# Designing a minibinder against a YceI-like protein

The target was a lipid/polyisoprenoid-binding YceI-like domain-containing protein from Flavobacteriales.

Target sequence: MPHLICRKQVQKQLNIKKMKNSFKSLLVMFAVAMFGFVNAQNITGKSTKVSVDGTSPMHDWTMTASAANFSGKVNGNTITNVKFSMPVKNLKSTKGKMMDNKAYDALNADKNPNISFSAATLNMGKSNLAGKLTIAGVTKDISFPVTVTKNGASYHIIGSENIKLSDFGLARPGFMGVKTGDAMKVTVHITAN

Starting binder: DREEVVLAFFRRVLKYLKRQSDPEELREIAEYVAYIRESNRGNNPEIDRLYRELMRVVRRKVQ

Predicted complex (target, then binder):
């Protein structure tokens, strides 16, 4: 009778192993379904920061904005229907109203109050984002490096692009015979969920 | 040369400020001039001298 008792113990362990494998397969299917639902969503910007860094013969300068609109749709490892819009008058320097007003005049803010960007697809991780940038009513195709990371329920989008005012038909702002450089670096940081 | 550009700019601004009386414009220009001076502090004593003269003109006309 000892061999019969041993066979019953082996069969019990085999049945437990089969149950564990079935349970593991069910957990994998559940996890895949949950990721599918989480990844199909519209997102909007909850925090936006734009930084514009430029030069002049007398000093370097920075303007920032902390209020802009961002939207997109998350589909797996992509964000589609990317739209960004920022009022020109949200740009502020740390150095007073005169610099701000010079920038608004140079950007023709009264007639063209918003800077906007659109793109069909933004990939997760590091990529080049191709899209259309509109400044002062002039639209240009641009492509620039971006990094998209997910942190919990939020998406962090960081990108930078060098632009020239002359590419958009814009004059360089100036005061008392001193004008800014034509080129500037635009950096954007968006947190979206 | 950045120092020469700043000196020429401060001399032009000094002439302009002597003809102006709008307190808001004077304050805005003074704010910008202070920023330029701070960005060039210790580079040239003449920049500091012109800065002090510019600020003297502003203080006289604003207060």
């Amino acid at each position: 009778m000892p061999h019969l008792i041993c066979r019953k113990q082996v069969q019990k362990q085999l049945n437990i192993k089969k149950m564990k494998n079935s349970f593991k397969s069910l957990l994998v299917m559940f996890a895949v379904a949950m990721f599918g639902f989480v990844n199909a969503q519209n997102i909007t910007g909850k925090s936006t920061k734009v930084s514009v860094d430029g030069t002049s013969p007398m000093h370097d300068w920075t303007m920032t904005a902390s209020a802009a609109n961002f939207s997109g749709k998350v589909n797996g490892n992509t964000i589609t229907n990317v739209k960004f819009s920022m009022p020109v008058k949200n740009l502020k320097s740390t150095k007073g109203k005169m610099m701000d007003n010079k920038a608004y005049d140079a950007l023709n803010a009264d007639k063209n109050p918003n800077i906007s960007f659109s793109a069909a697809t933004l990939n997760m991780g590091k990529s080049n984002l191709a899209g259309k940038l509109t400044i002062a009513g002039v639209t240009k195709d641009i492509s620039f490096p971006v990094t998209v990371t997910k942190n919990g329920a939020s998406y962090h989008i960081i990108g930078s692009e060098n632009i020239k005012l002359s590419d958009f038909g814009l004059a360089r702002p100036g005061f008392m015979g001193v004008k800014t450089g034509d080129a500037m670096k635009v950096t954007v940081h968006i947190t979206a969920n | 040369d950045r120092e020469e550009v700043v000196l020429a700019f401060f001399r032009r601004v000094l002439k302009y400020l002597k003809r102006q009386s709008d307190p808001e414009e004077l304050r805005e220009i003074a704010e910008y001039v202070a920023y330029i001076r701070e960005s060039n502090r210790g580079n040239n004593p003449e920049i500091d001298r012109l800065y002090r003269e510019l600020m003297r003109v502003v203080r006289r006309k604003v207060q």

Nothing here was measured: every structure and outcome came from structure prediction.

## 1. R12→N and Y32→N

The calculation disfavored R12→N with Y32→N, and could not place the variant reliably. In the parent, the starting design, R12 on helix 1 hydrogen-bonded to the backbone of target M176. Y32 on helix 2 hydrogen-bonded to target H59 and lay against M98, M99 and F175. Asparagine probably lacked the reach for either role.

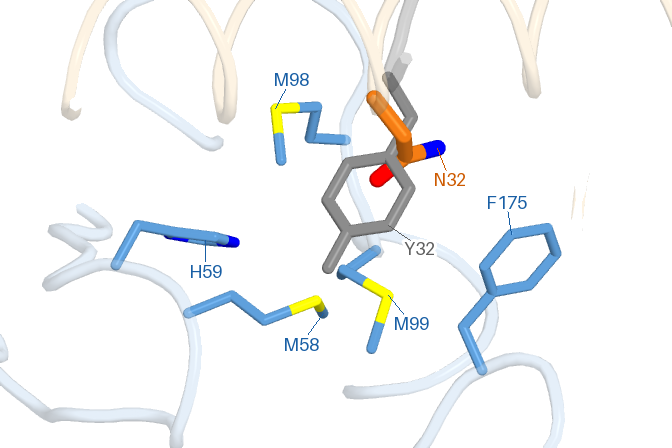
Y32→N beside target M58, H59, M98, M99 and F175, with the old side chain gray, the new one orange and the target blue. Throughout, dashed lines are the polar contacts of just the one model drawn; only those that persist from model to model count as bonds in the text.

## 2. V5→K and E31→Y

Combining V5→K and E31→Y gave a poorer predicted binder. On helix 1, K5 kept valine's contact with target P57 but lost M58. On helix 2, Y31 still met target K95 and G96 and added a hydrogen bond to the T94 backbone. Placing a charge beside a nonpolar patch may have outweighed that gain.

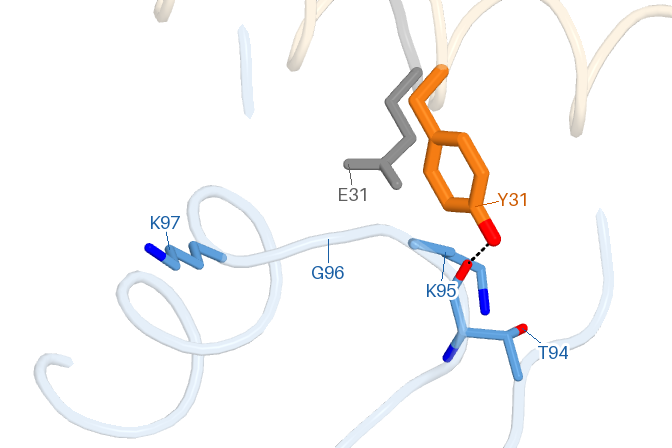
E31→Y near target T94, K95, G96 and K97.

## 3. Y35→L and S39→E

With Y35→L and S39→E, both on helix 2, the modelled interface improved. Leucine gave up tyrosine's contacts with target H59 and the D60 backbone but stayed against K95. Whereas S39 had only grazed target H59, E39 formed a salt bridge with K95, a plausible source of the gain. This variant became the parent.

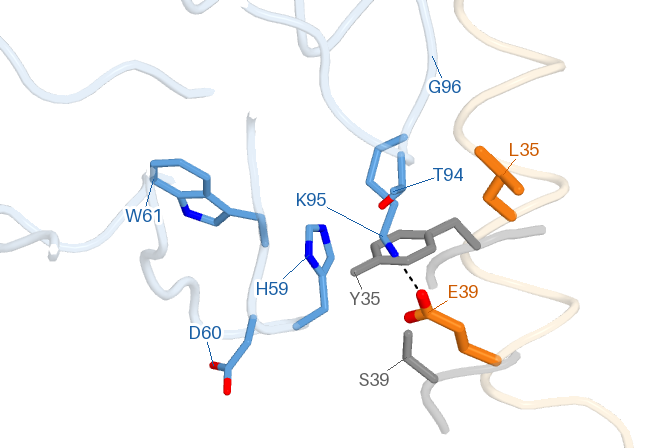
Y35→L and S39→E with target H59, D60, W61, T94, K95 and G96.

## 4. R2→L and F9→M

The helix 1 pair R2→L and F9→M was predicted to be highly damaging. L2 still touched target M58 but could not make arginine's hydrogen bond to its backbone. M9 retained target M58, F175 and V178 while losing M176. Either loss could have mattered.

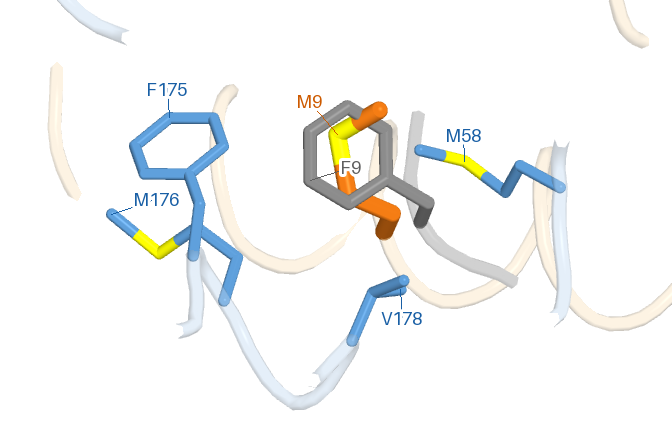
F9→M among target M58, F175, M176 and V178.

## 5. R2→H and Y16→R

R2→H with Y16→R was computed to be very unfavorable. The shorter H2 also lacked the hydrogen bond to target M58. Farther along helix 1, R16 kept target M176 but lost F175, and its charge probably suited these nonpolar neighbors poorly. A new salt bridge between binder E28 and target K102 did not compensate.

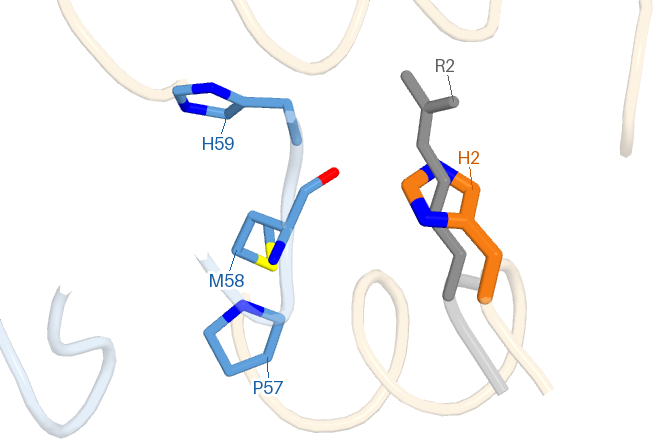
R2→H beside target P57, M58 and H59.

## 6. E28→Y and I36→L

The modelled interface deteriorated sharply with E28→Y and I36→L on helix 2. Position 28 left target K97 for M98 and F175, while position 36 moved from target H59 to M58. Removing an acid near a lysine may have been costly, although the new nonpolar contacts looked reasonable and the size of the decline was not explained.

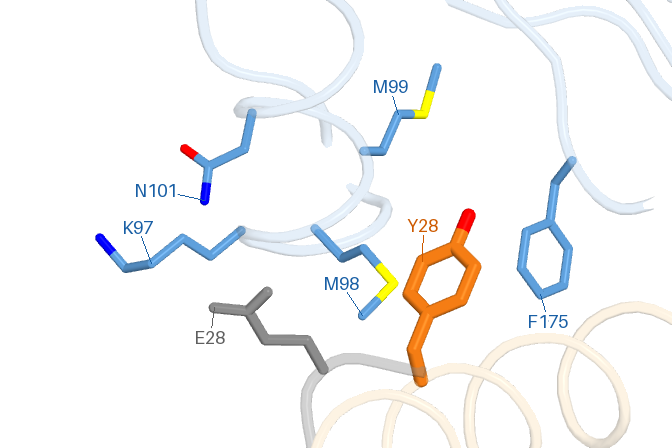
E28→Y with target K97, M98, M99, N101 and F175.

## 7. L35→I, I36→V and E39→N

Together, L35→I, I36→V and E39→N were disfavored by the calculation. I35 stayed against target K95, and position 36 exchanged target H59 for M58. The short, neutral N39 only brushed target H59 and K95, making the lost salt bridge the likeliest explanation.

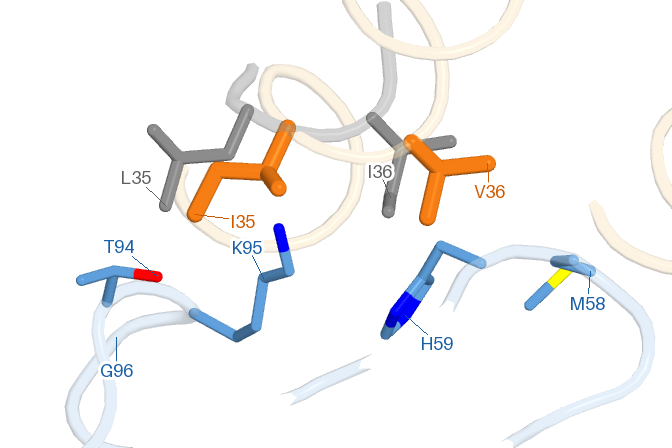
L35→I and I36→V near target M58, H59, T94, K95 and G96.

## 8. V5→W, Y16→M and Y32→L

V5→W, Y16→M and Y32→L produced a much poorer predicted binder, with no trustworthy placement on the target. Tryptophan may have crowded target P57 and M58, and methionine removed the ring that had met F175 and M176. Leucine could not reproduce the hydrogen bond from Y32 to target H59.

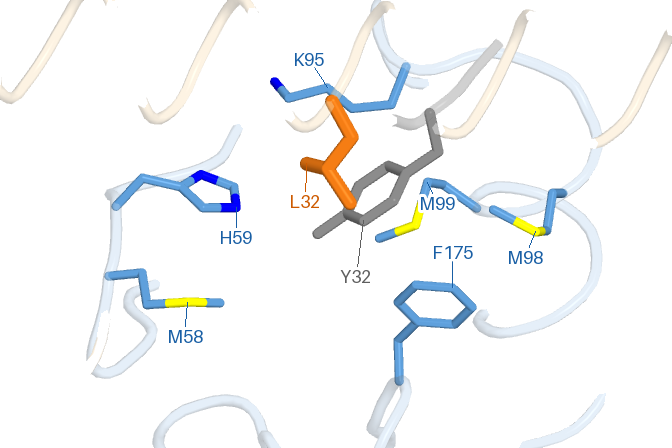
Y32→L with target M58, H59, K95, M98, M99 and F175.

## 9. F9→V, E31→Q and I36→V

The calculation favored F9→V, E31→Q and I36→V in combination. Despite its smaller size, V9 retained target M58, F175, M176 and V178. Q31 lost glutamate's hydrogen bond to the target K97 backbone, and both it and V36 made only faint contact.

Elsewhere, binder V5 reached target V178, binder V13 reached F175, and binder R2 traded its M58 hydrogen bond for a salt bridge with D60. Less bulk at position 9 may have let helix 1 settle closer. All three substitutions passed into the new parent.

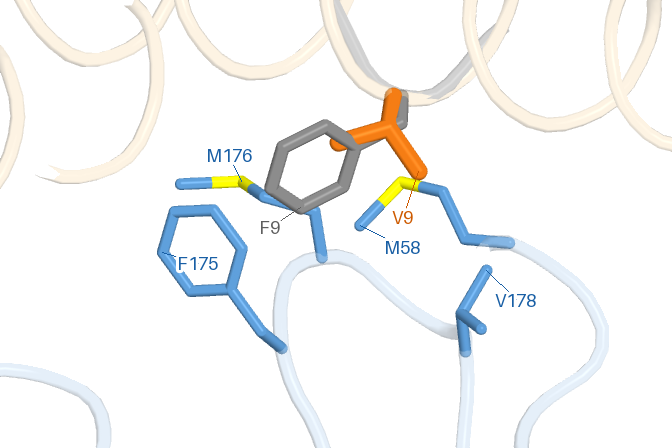
F9→V among target M58, F175, M176 and V178.

## 10. L26→V and L35→K

Pairing L26→V with L35→K was predicted to be advantageous. Position 26 on helix 2 had no lasting target contact before or after. K35 lay against target K95 as leucine had, presumably through its hydrocarbon stem. Binder Q31, Y32 and V36 gained packing against target G96, M99 and K95, respectively, but the contacts did not reveal which substitution helped. Both were carried forward.

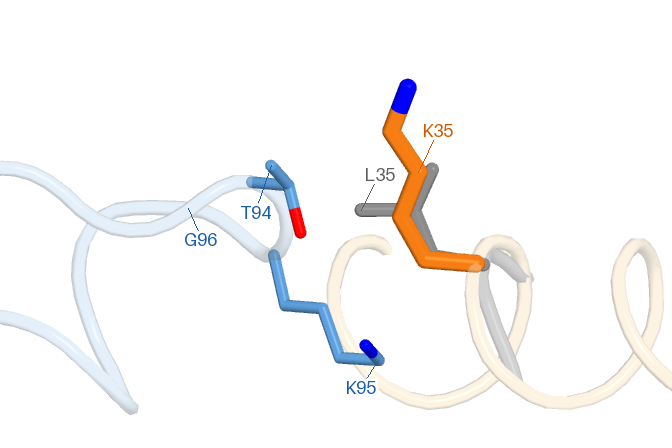
L35→K beside target T94, K95 and G96.

## 11. R2→T, V5→F and V13→Y

R2→T, V5→F and V13→Y were strongly disfavored by the calculation, which left the binding arrangement uncertain. Threonine could not form the salt bridge to target D60. The rings may have been too large where V5 had met target P57, M58 and V178, and V13 had met F175 and M176.

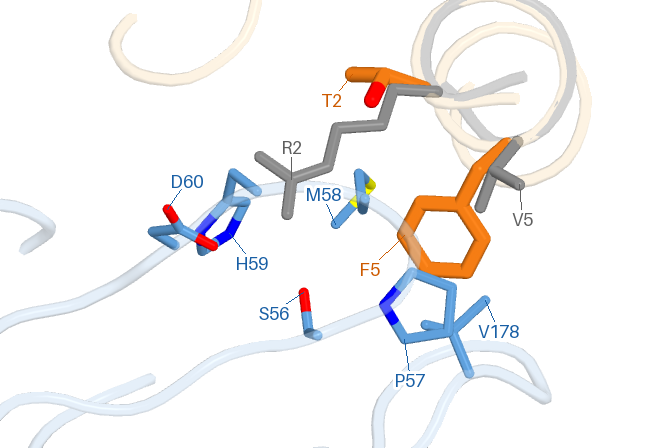
V5→F and R2→T, laid onto the parent's pose, with target S56, P57, M58, H59, D60 and V178.

## 12. R12→G and K35→F

A far poorer predicted binder resulted from R12→G and K35→F. Glycine lost the hydrogen bond and nearly all contact with target M176, and may also have destabilized helix 1. F35 added target H59 and M99, but binder Y32 and V36 lost target K95, suggesting that the ring disturbed its neighbors.

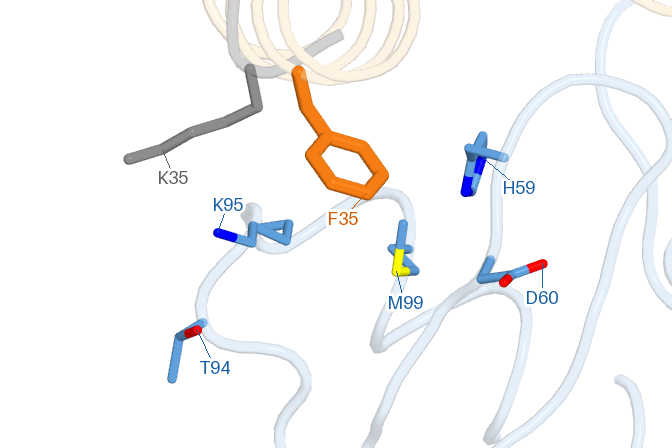
K35→F with target H59, D60, T94, K95 and M99.

## 13. R2→H and Y32→R

R2→H together with Y32→R was predicted to be severely damaging, and no dependable complex emerged. Histidine was a shorter, mostly neutral replacement for the partner of target D60. Arginine at 32 would have brought a positive charge among target methionines, F175 and K95, probably a poor match.

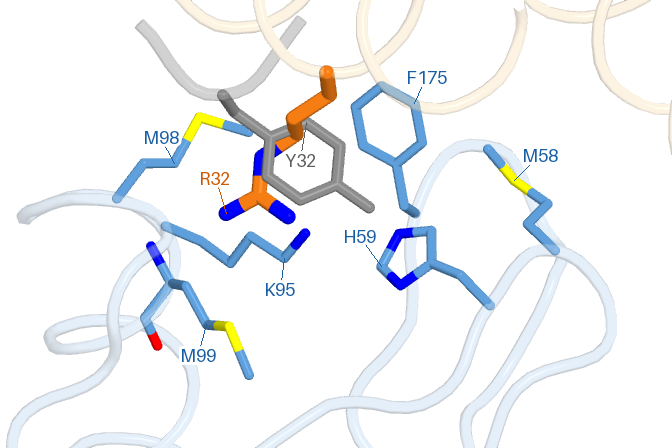
Y32→R with target M58, H59, K95, M98, M99 and F175.

## 14. V9→F and E28→D

With V9→F and E28→D, the modelled interface deteriorated. F9 touched the same target residues as valine, and D28 still met target K97. However, binder V13 and Y32 both lost target F175, as might happen if the restored ring propped the surfaces apart.

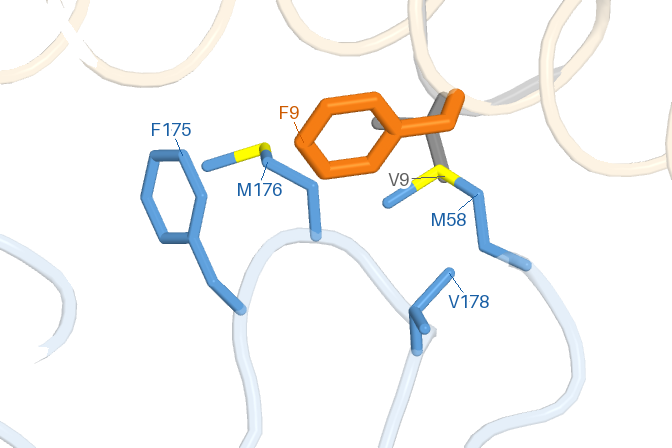
V9→F among target M58, F175, M176 and V178.

## 15. V5→I and V9→F

V5→I alongside V9→F was computed to be highly unfavorable. F9 preserved valine's contacts, but I5 kept only target P57, losing M58 and V178. Binder R2 lost its salt bridge to target D60, and binder V13 again lost F175. Enlarging both side chains may have displaced helix 1.

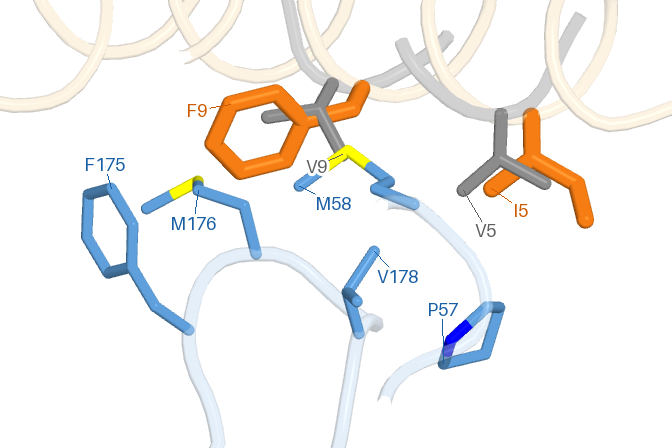
V9→F and V5→I with target P57, M58, F175, M176 and V178.

## 16. V9→F and K35→Y

The calculation disfavored V9→F with K35→Y. Y35 added target H59, M99 and a hydrogen bond to the D60 backbone, yet binder Y32 and V36 lost target K95, as they had with F35. F9 kept valine's contacts, while binder V13 once more lost target F175. Each ring may have cost its neighbors their fit, though neither was tested alone.

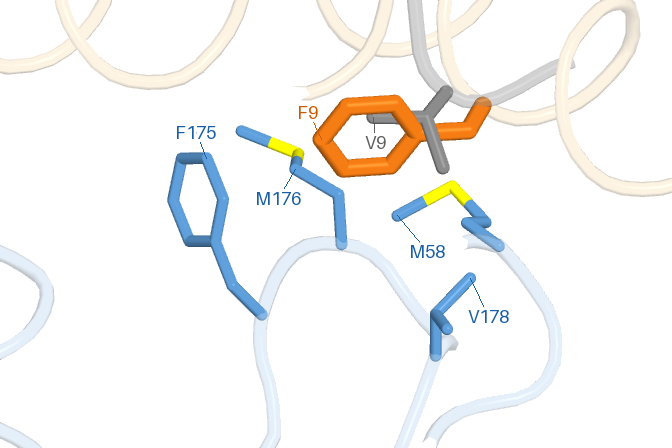
V9→F beside target M58, F175, M176 and V178.

## What the predictions favor against this target

Variant 10 was the best overall, a far better predicted binder than the start, with a confidently modelled interface. It carried F9→V, L26→V, E31→Q, I36→V, Y35→K and S39→E.

Final binder: DREEVVLAVFRRVLKYLKRQSDPEEVREIAQYVAKVREENRGNNPEIDRLYRELMRVVRRKVQ

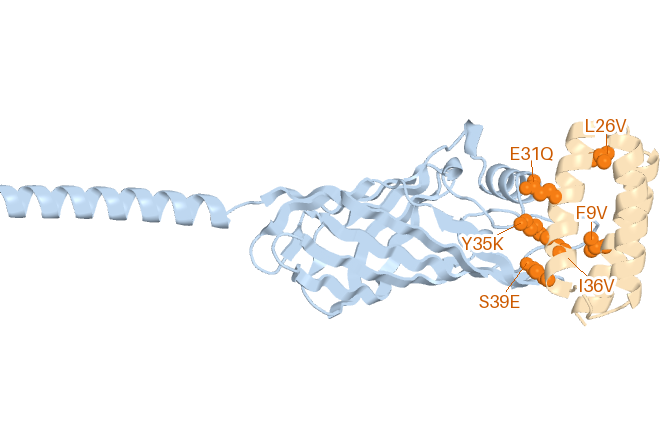
The final complex, with the target pale blue, the binder pale orange and side chains differing from the start as orange spheres.

Because substitutions always came in groups, preferences at individual positions remain inferences. On helix 1, the predictions favor compact nonpolar side chains, valines at 5, 9 and 13, against the target patch of P57, M58, F175, M176 and V178. Around them, they favor arginine at 2 for target D60, arginine at 12 for the M176 backbone, and tyrosine at 16 against M176.

On helix 2, they favor tyrosine at 32, whose ring meets the target's methionines and F175 while it hydrogen-bonds to H59. They also favor glutamate at 28 beside target K97 and at 39 opposite K95, with lysine at 35 and valine at 36 lying against K95.

The predictions argue against added bulk at 5, 9 or 13, an aromatic ring at 35, and replacing R2, R12, Y32 or E39. Extra contacts at a substituted position did not ensure a better predicted binder, particularly when its neighbors lost theirs.